User: The target is 50S ribosomal protein L7ae: MSSSGNSSPSKNSFLPPKSRRRMRMTNKALSNLGMAMRAGKVITGDETVLKAVRQGKARLVLVAADASDNTKKKYRDKCSSYGVPLAEAFTRDSLGQALGKEERVIVAITDSGFANMIRGQLSQNTEVEYID

The starting nanobody, numbered sequentially along its chain, is: QVQLVESGGGLVQAGGSLRLSCVVSGSIDGIKIIGWYRQAPGKQRELVAAINDDDLTYYVDSVKGRFTISKDNAKKTVYLQMNSLKPEDTADYFCNLWEYLSKRPDVWGQGTQVTVSS

Modelled complex:
Amino acid sequence: MSSSGNSSPSKNSFLPPKSRRRMRMTNKALSNLGMAMRAGKVITGDETVLKAVRQGKARLVLVAADASDNTKKKYRDKCSSYGVPLAEAFTRDSLGQALGKEERVIVAITDSGFANMIRGQLSQNTEVEYID
Amino acid sequence: QVQLVESGGGLVQAGGSLRLSCVVSGSIDGIKIIGWYRQAPGKQRELVAAINDDDLTYYVDSVKGRFTISKDNAKKTVYLQMNSLKPEDTADYFCNLWEYLSKRPDVWGQGTQVTVSS
Repeated sequence: MSSSGNSSPSKNSFLPPKSRRRMRMTNKALSNLGMAMRAGKVITGDETVLKAVRQGKARLVLVAADASDNTKKKYRDKCSSYGVPLAEAFTRDSLGQALGKEERVIVAITDSGFANMIRGQLSQNTEVEYID
Repeated sequence: QVQLVESGGGLVQAGGSLRLSCVVSGSIDGIKIIGWYRQAPGKQRELVAAINDDDLTYYVDSVKGRFTISKDNAKKTVYLQMNSLKPEDTADYFCNLWEYLSKRPDVWGQGTQVTVSS
């Protein structure tokens, strides 16, 4: 069962330091994605995101890390063709949650400020994860 | 239970300033975004400014350079300093708190009216 190493009966907020730090960086990026959504600076949906990439409106594209390899390749190729930054990050569930939506595979951030901030947080998150 | 209480609204002439305060009571454990929204009569509520736990800020374009969001963690208070006010800033201003990834719903304050006379 999902007995992950923290099944304490009492509600506990304790996490090992490394996993707590990794979760904090992930949560910061997702929190800022949620802020961008509330500010009207996020679009989602396959055709809508591809249109925004082609039109130069997308400043950063996020593809869920648990998306299929074919899906990831599709967006890598499209974003590379149009010079749009892409990150493969989060899960479909967490992307959806950050937007107050169901699962999402793909989102685009249309504001440079949010895009730069989230890119920076994802880069730090990756580096922290390797220090294990 | 988290509660938000706004204050600082009122009537001000165009070009004037107001500072809104949002006092947060209760405990918050997760990551959060605190924002100021406004709603003018007959309009949709819009996000005006927001601040997260890392003190990164967002402002809607119409208030950039005029409004400043800040917080005082010791007082559990978030401020919106509003300078160079214009009649189009007239609205009810609401404080909102959202804990990302928690099961808790958004928390809203009661609102404070800002009226800017020409």

Advisor: All structures and binding effects discussed here are computed, not measured.

User: Tell me plainly whether Asn96→Gly in CDR3 helps or harms the nanobody's binding.

Advisor: It harms predicted binding. Asn96 only grazes the target's Arg38, and glycine makes no lasting contact. The nanobody shifts, however: its Leu101 gains target Ala98, but its Leu47, Trp98 and Tyr100 lose target Ala39, Gly34 and Leu30, respectively. Asn96 may help hold the loop in shape.

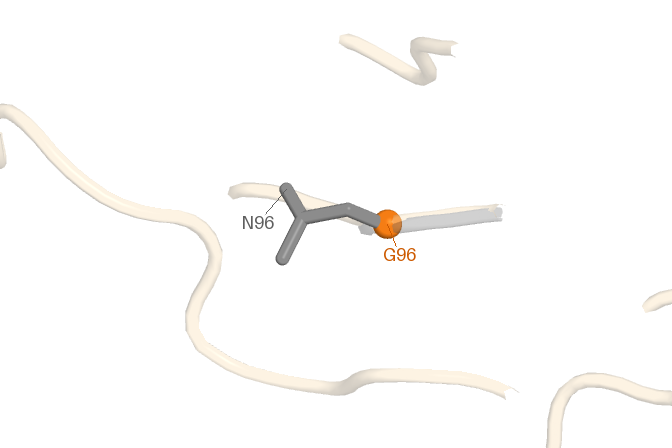
Asn96→Gly, with the old side chain gray and the new residue orange; target residues, blue in close-ups, are too distant to appear. In every panel, a dashed line is a polar contact in that particular model; the discussion ignores those that don't recur across predictions.

User: I need a binder at least as good as the baseline. Does the Ile51→Lys mutant clear that bar?

Advisor: Yes, it is predicted to match it. Either side chain at this CDR2 position just brushes the target's Met35, so the added charge seems to matter little. The starting design remains the baseline.

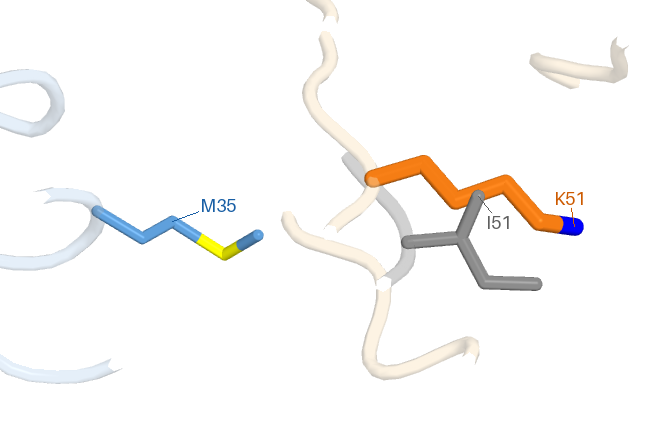
Ile51→Lys beside target Met35.

User: Can you tell me whether Asp54→Phe in CDR2 damages the interface?

Advisor: It doesn't; predicted binding benefits. Aspartate rests against the target's Lys28 alone, whereas phenylalanine also covers Asn27 and Ser31 on the same helix. The binder's Leu101 picks up target Leu30 too. A broad ring probably fits this surface better than a short acid, even beside a lysine. This mutant becomes the baseline.

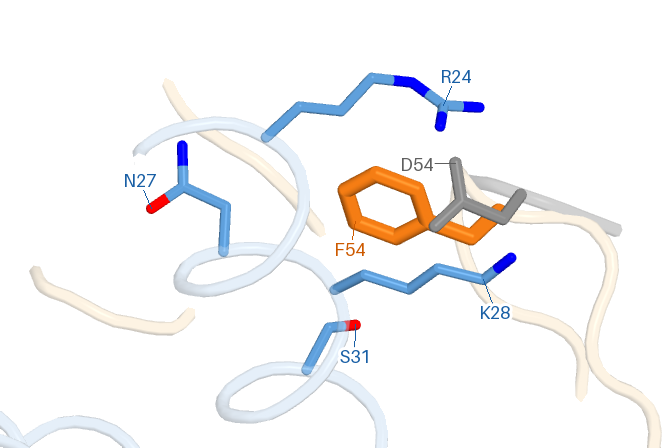
Asp54→Phe with target Arg24, Asn27, Lys28 and Ser31.

User: Would Phe54→Gly/Leu56→Asn/Leu101→Thr be a gain or a loss for binding?

Advisor: Neither one, by prediction, so the baseline stays. The pose moves, Gly54 gives up the ring's contacts, and Thr101 in CDR3 only skims target Gln97, where leucine lies against Leu30, Ser94 and Gln97. Meanwhile, Asn56 in CDR2 adds hydrogen bonds to target Asn32 and Gln121. Gains may offset losses, but this mutant cannot separate them.

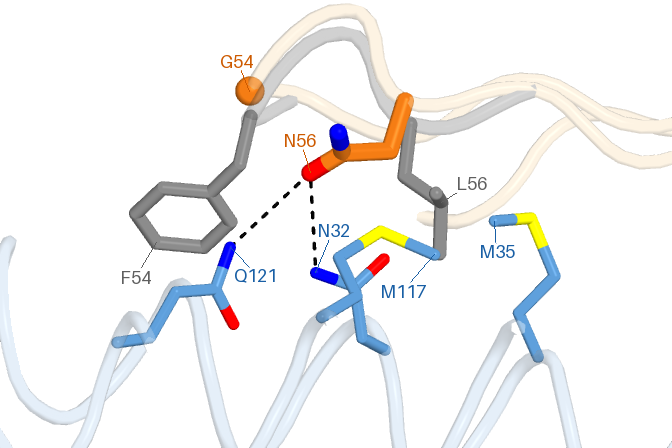
Leu56→Asn and Phe54→Gly with target Asn32, Met35, Met117 and Gln121.

User: Can the Asn52→Arg mutant out-bind the baseline?

Advisor: No, it is predicted to fall short. Asn52 in CDR2 hydrogen-bonds to the target's Ser31 and Asn32 and sits against Met35. Arginine keeps the Ser31 bond but trades the rest for contact with Lys28, and the binder's Phe54 loses target Asn27 and Ser31. The longer side chain seems to unsettle its neighbour.

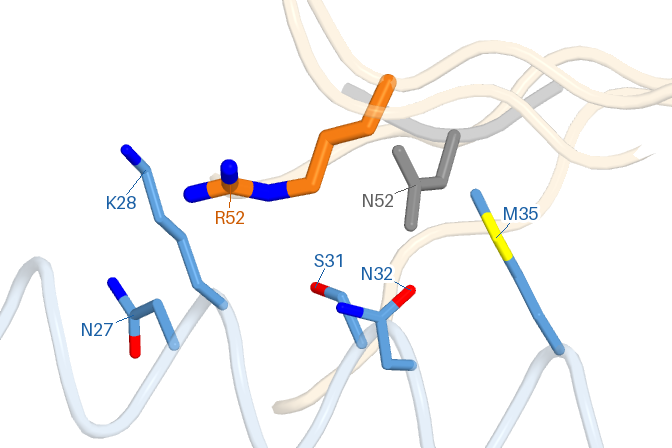
Asn52→Arg with target Asn27, Lys28, Ser31, Asn32 and Met35.

User: Tell me plainly whether Leu56→Asp helps or harms.

Advisor: It helps, by a large predicted margin. Leucine touches the target's Asn32, Met35 and Met117. Aspartate lets go of Met35 but stays against the others and adds a hydrogen bond to Asn32. A short polar group probably suits that amide, which leucine's side chain cannot bond to, and negative charge may suit this basic target. Asp56 joins Phe54 in the baseline.

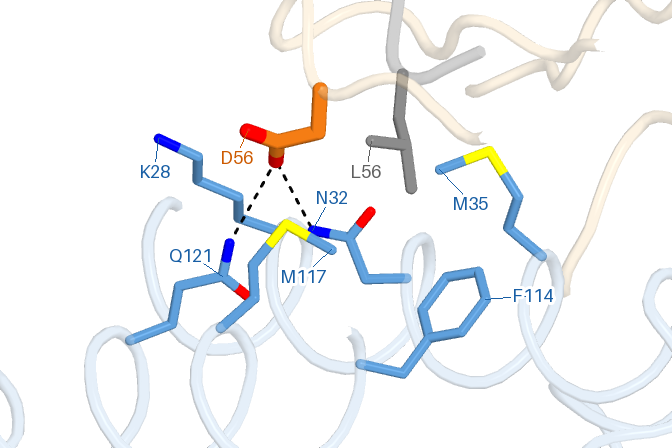
Leu56→Asp with target Lys28, Asn32, Met35, Phe114, Met117 and Gln121.

User: I need to at least equal that baseline. Does Arg104→Asn clear the bar?

Advisor: Yes, it matches it in modelled binding. Neither residue at this CDR3 position holds a contact with the target, and the change is not carried forward.

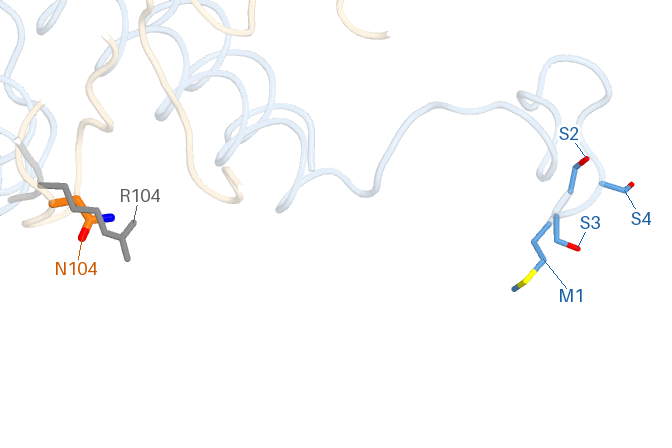
Arg104→Asn with target Met1, Ser2, Ser3 and Ser4.

User: Would you be able to tell me whether Asp56→Arg damages the interface?

Advisor: Yes, binding is expected to suffer. Arginine still reaches the target's Met117 but loses Asn32, hydrogen bond included. The binder's Ala50 and Tyr58 also come away from target Met35, and new contacts from its Asn52 and Tyr100 apparently do not compensate. Length, reversed charge or both could be responsible. Asp56 stays.

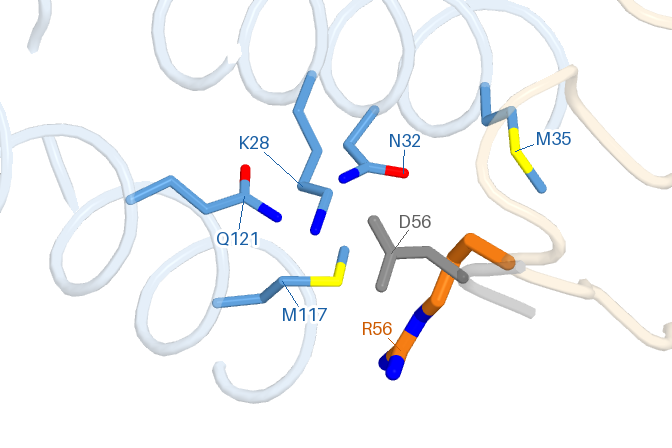
Asp56→Arg with target Lys28, Asn32, Met35, Met117 and Gln121.

User: Would Ile28→Arg in the binder's CDR1 be a gain or a loss?

Advisor: Neither one, in the predictions. The position has no stable target contact before or after. The binder's Tyr58 slips off target Met35 at no evident cost, and the baseline is unchanged.

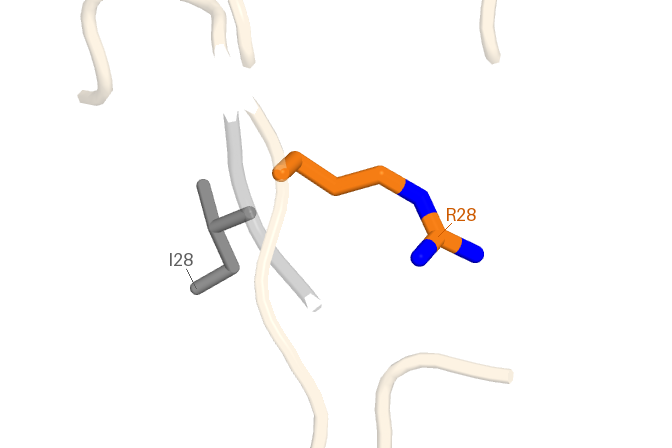
Ile28→Arg, with no target residue near enough to draw.

User: Can Gly30→Asn, in the same loop, out-bind the baseline?

Advisor: No, the prediction is a tie, so Gly30 stays. Neither glycine nor asparagine engages the target steadily. The binder's Tyr58 again loses target Met35, which suggests that this particular contact is dispensable.

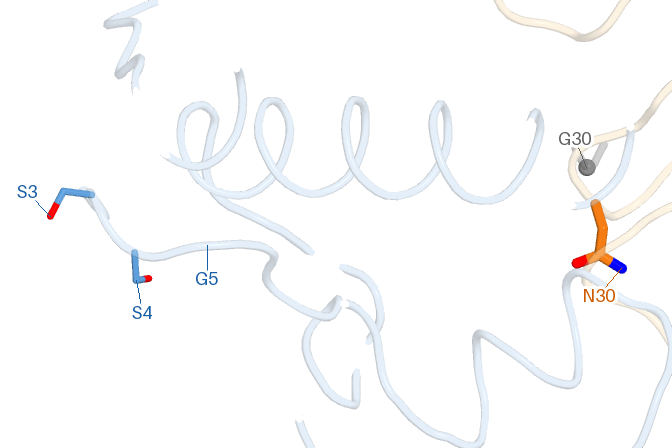
Gly30→Asn with target Ser3, Ser4 and Gly5.

User: Plainly, does Asn52→Trp help or harm?

Advisor: It harms predicted binding severely. Tryptophan hydrogen-bonds to the target's Asn32 but not Ser31, and the nanobody repositions. Its Phe54 leaves target Asn27 and Lys28, and its Ile33 leaves Gly34, although its Asp56 gains a salt bridge to Lys28. Taken with the arginine result, this suggests that position 52 has little room for bulk.

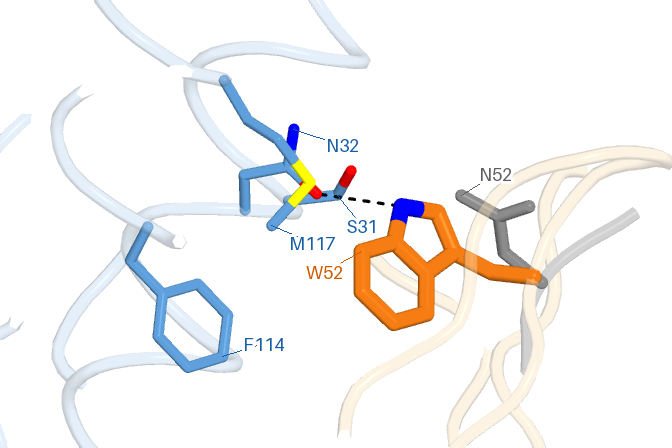
Asn52→Trp with target Ser31, Asn32, Phe114 and Met117.

User: I need something no worse than the baseline. Does Ile31→Val qualify?

Advisor: Yes, its computed binding is about equal. Ile31 in CDR1 leans on the target's Asn27, and the shorter valine loses that contact, which apparently contributes little. The baseline keeps isoleucine.

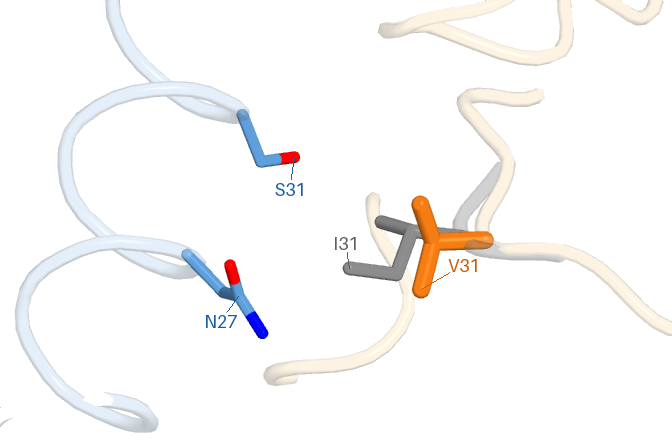
Ile31→Val with target Asn27 and Ser31.

User: Can you tell me whether Lys32→Tyr/Trp98→Phe/Tyr100→Asn damages the interface?

Advisor: It doesn't; binding is predicted to benefit. In CDR3, Phe98 keeps tryptophan's contacts with target Arg38 and Ala98 and exchanges Gly34 for Gly100. The binder's Tyr100 hydrogen-bonds to the backbone of target Asn27 and lies against Leu30, Ser31 and Ala98, whereas Asn100 only skims the surface. In CDR1, Tyr32 lightly meets target Ser31, where lysine has no steady partner. These contacts do not readily explain the gain, and no single change can take the credit. All three enter the baseline.

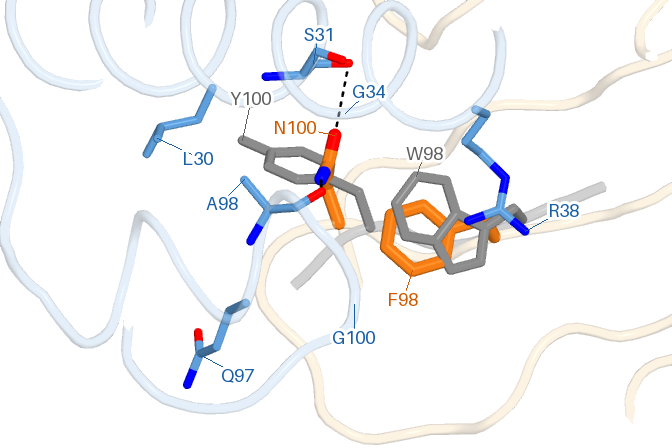
Trp98→Phe and Tyr100→Asn with target Leu30, Ser31, Gly34, Arg38, Gln97, Ala98 and Gly100.

User: Would Phe54→Glu be a gain or a loss?

Advisor: A large predicted loss. In this baseline, Phe54 spans the target's Arg24, Asn27, Lys28 and Ser31, while glutamate retains only Lys28. The binder's Asp56 also loses its packing against target Asn32 and Met117, and its framework Tyr37 loses a hydrogen bond to Arg38. Despite the basic residues nearby, an acid again seems a poor substitute for the ring's broad surface.

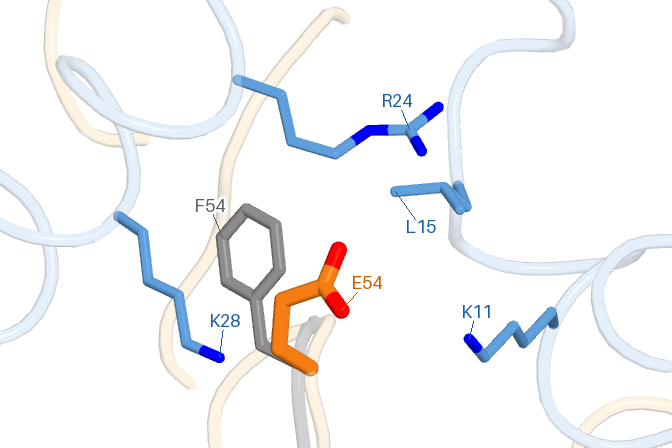
Phe54→Glu with target Lys11, Leu15, Arg24 and Lys28.

User: Can Arg104→Asn, made on the current baseline, out-bind it?

Advisor: No, it ties in predicted binding. The position still has no lasting target contact. The pose shifts and the binder's Tyr37 loses its hydrogen bond to target Arg38, without a clear penalty. Arg104 stays.

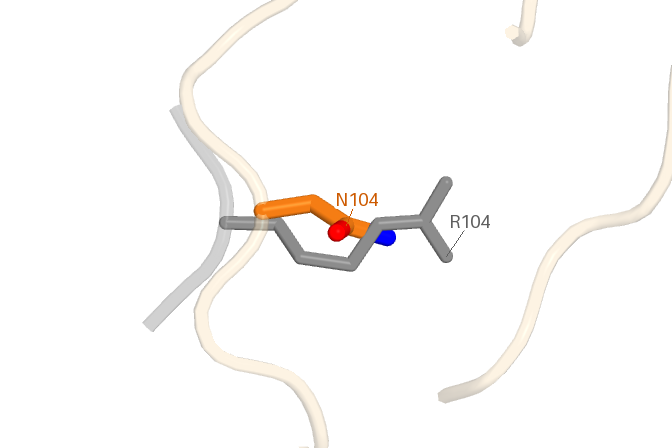
Arg104→Asn, with no target residue close enough to show.

User: Tell me plainly whether Phe98→Leu helps or harms.

Advisor: It harms modelled binding. Leucine keeps the target's Arg38 but no longer reaches Ala98 or Gly100. Hydrophobicity alone seems insufficient here, and a flat aromatic ring probably bridges these residues better. Phe98 stays.

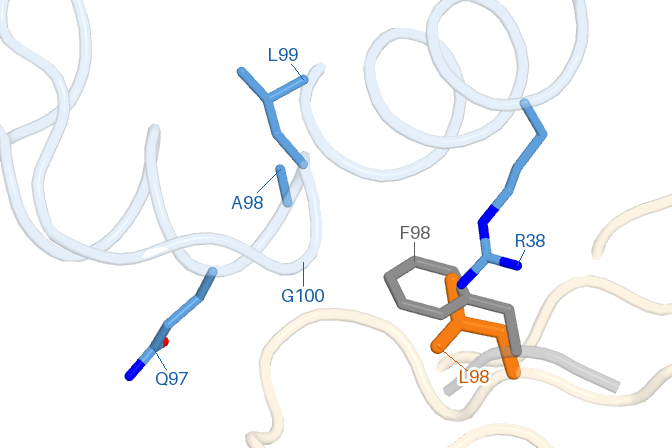
Phe98→Leu with target Arg38, Gln97, Ala98, Leu99 and Gly100.

User: I need a binder at least as good as the baseline. Does Glu99→Gln/Asn100→Phe/Pro105→Thr in CDR3 clear that bar?

Advisor: Yes, it is expected to match it. Phe100 settles against the target's Leu30, Gln97 and Ala98, which asparagine only brushes, while binder positions 99 and 105 remain unengaged. Elsewhere, the binder's Ile31 gains target Ser31, its Tyr58 regains Met35, and its Asn96 hydrogen-bonds to Arg38. Why the added contacts bring no advantage is unclear, and the baseline stands.

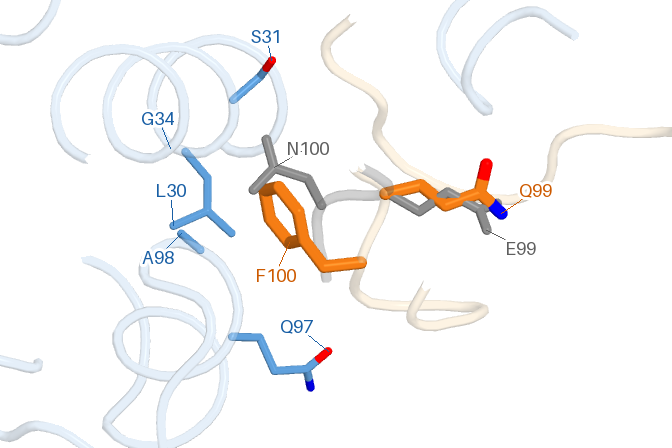
Asn100→Phe and Glu99→Gln with target Leu30, Ser31, Gly34, Gln97 and Ala98.

User: Which design is best overall?

Advisor: The one carrying Lys32→Tyr/Asp54→Phe/Leu56→Asp/Trp98→Phe/Tyr100→Asn. It is predicted to bind far better than the start, with a confidently modelled interface.

Its sequence is: QVQLVESGGGLVQAGGSLRLSCVVSGSIDGIYIIGWYRQAPGKQRELVAAINDFDDTYYVDSVKGRFTISKDNAKKTVYLQMNSLKPEDTADYFCNLFENLSKRPDVWGQGTQVTVSS

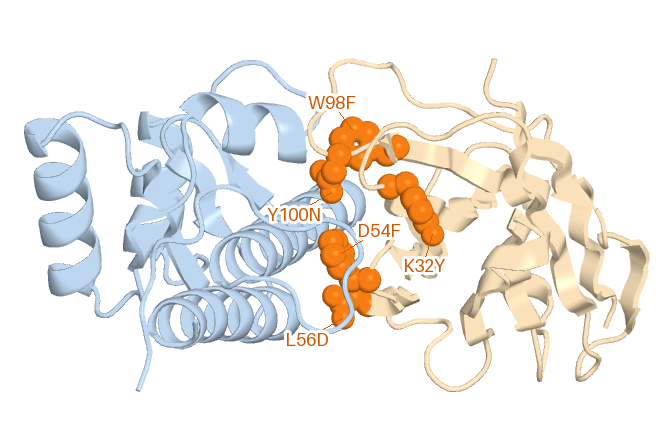
The final complex, with the target pale blue, the binder pale orange and the side chains that differ from the start as orange spheres.

User: What does this target want from a binder?

Advisor: The predictions favor a CDR2 fitted closely to the target helix running from Arg24 to Ala39. That means a compact asparagine at binder position 52, hydrogen-bonding to target Ser31 and Asn32; an aromatic ring at 54, covering Arg24, Asn27, Lys28 and Ser31; and a short aspartate at 56, bonding to Asn32 while resting on Met117.

In CDR3, they favor an aromatic residue at 98, across target Arg38, Ala98 and Gly100. The final model also has the binder's Asp106 in a salt bridge with target Arg38, its Ile33 and Ala50 on Met35, its Leu47 and Tyr58 on Ala39, and its Leu101 on Leu30 and Gln97, though no mutant tests these individually.

The predictions disfavor bulky residues at binder position 52, acids at 54, arginine at 56, glycine at 96 and leucine at 98. The changes tried at 28, 30, 31, 51 and 104 make little difference. Although the target is rich in basic residues, adding negative charge is not enough: an acid is favored at 56, where it finds a hydrogen-bond partner, and disfavored at 54, where it takes the place of a well-packed ring.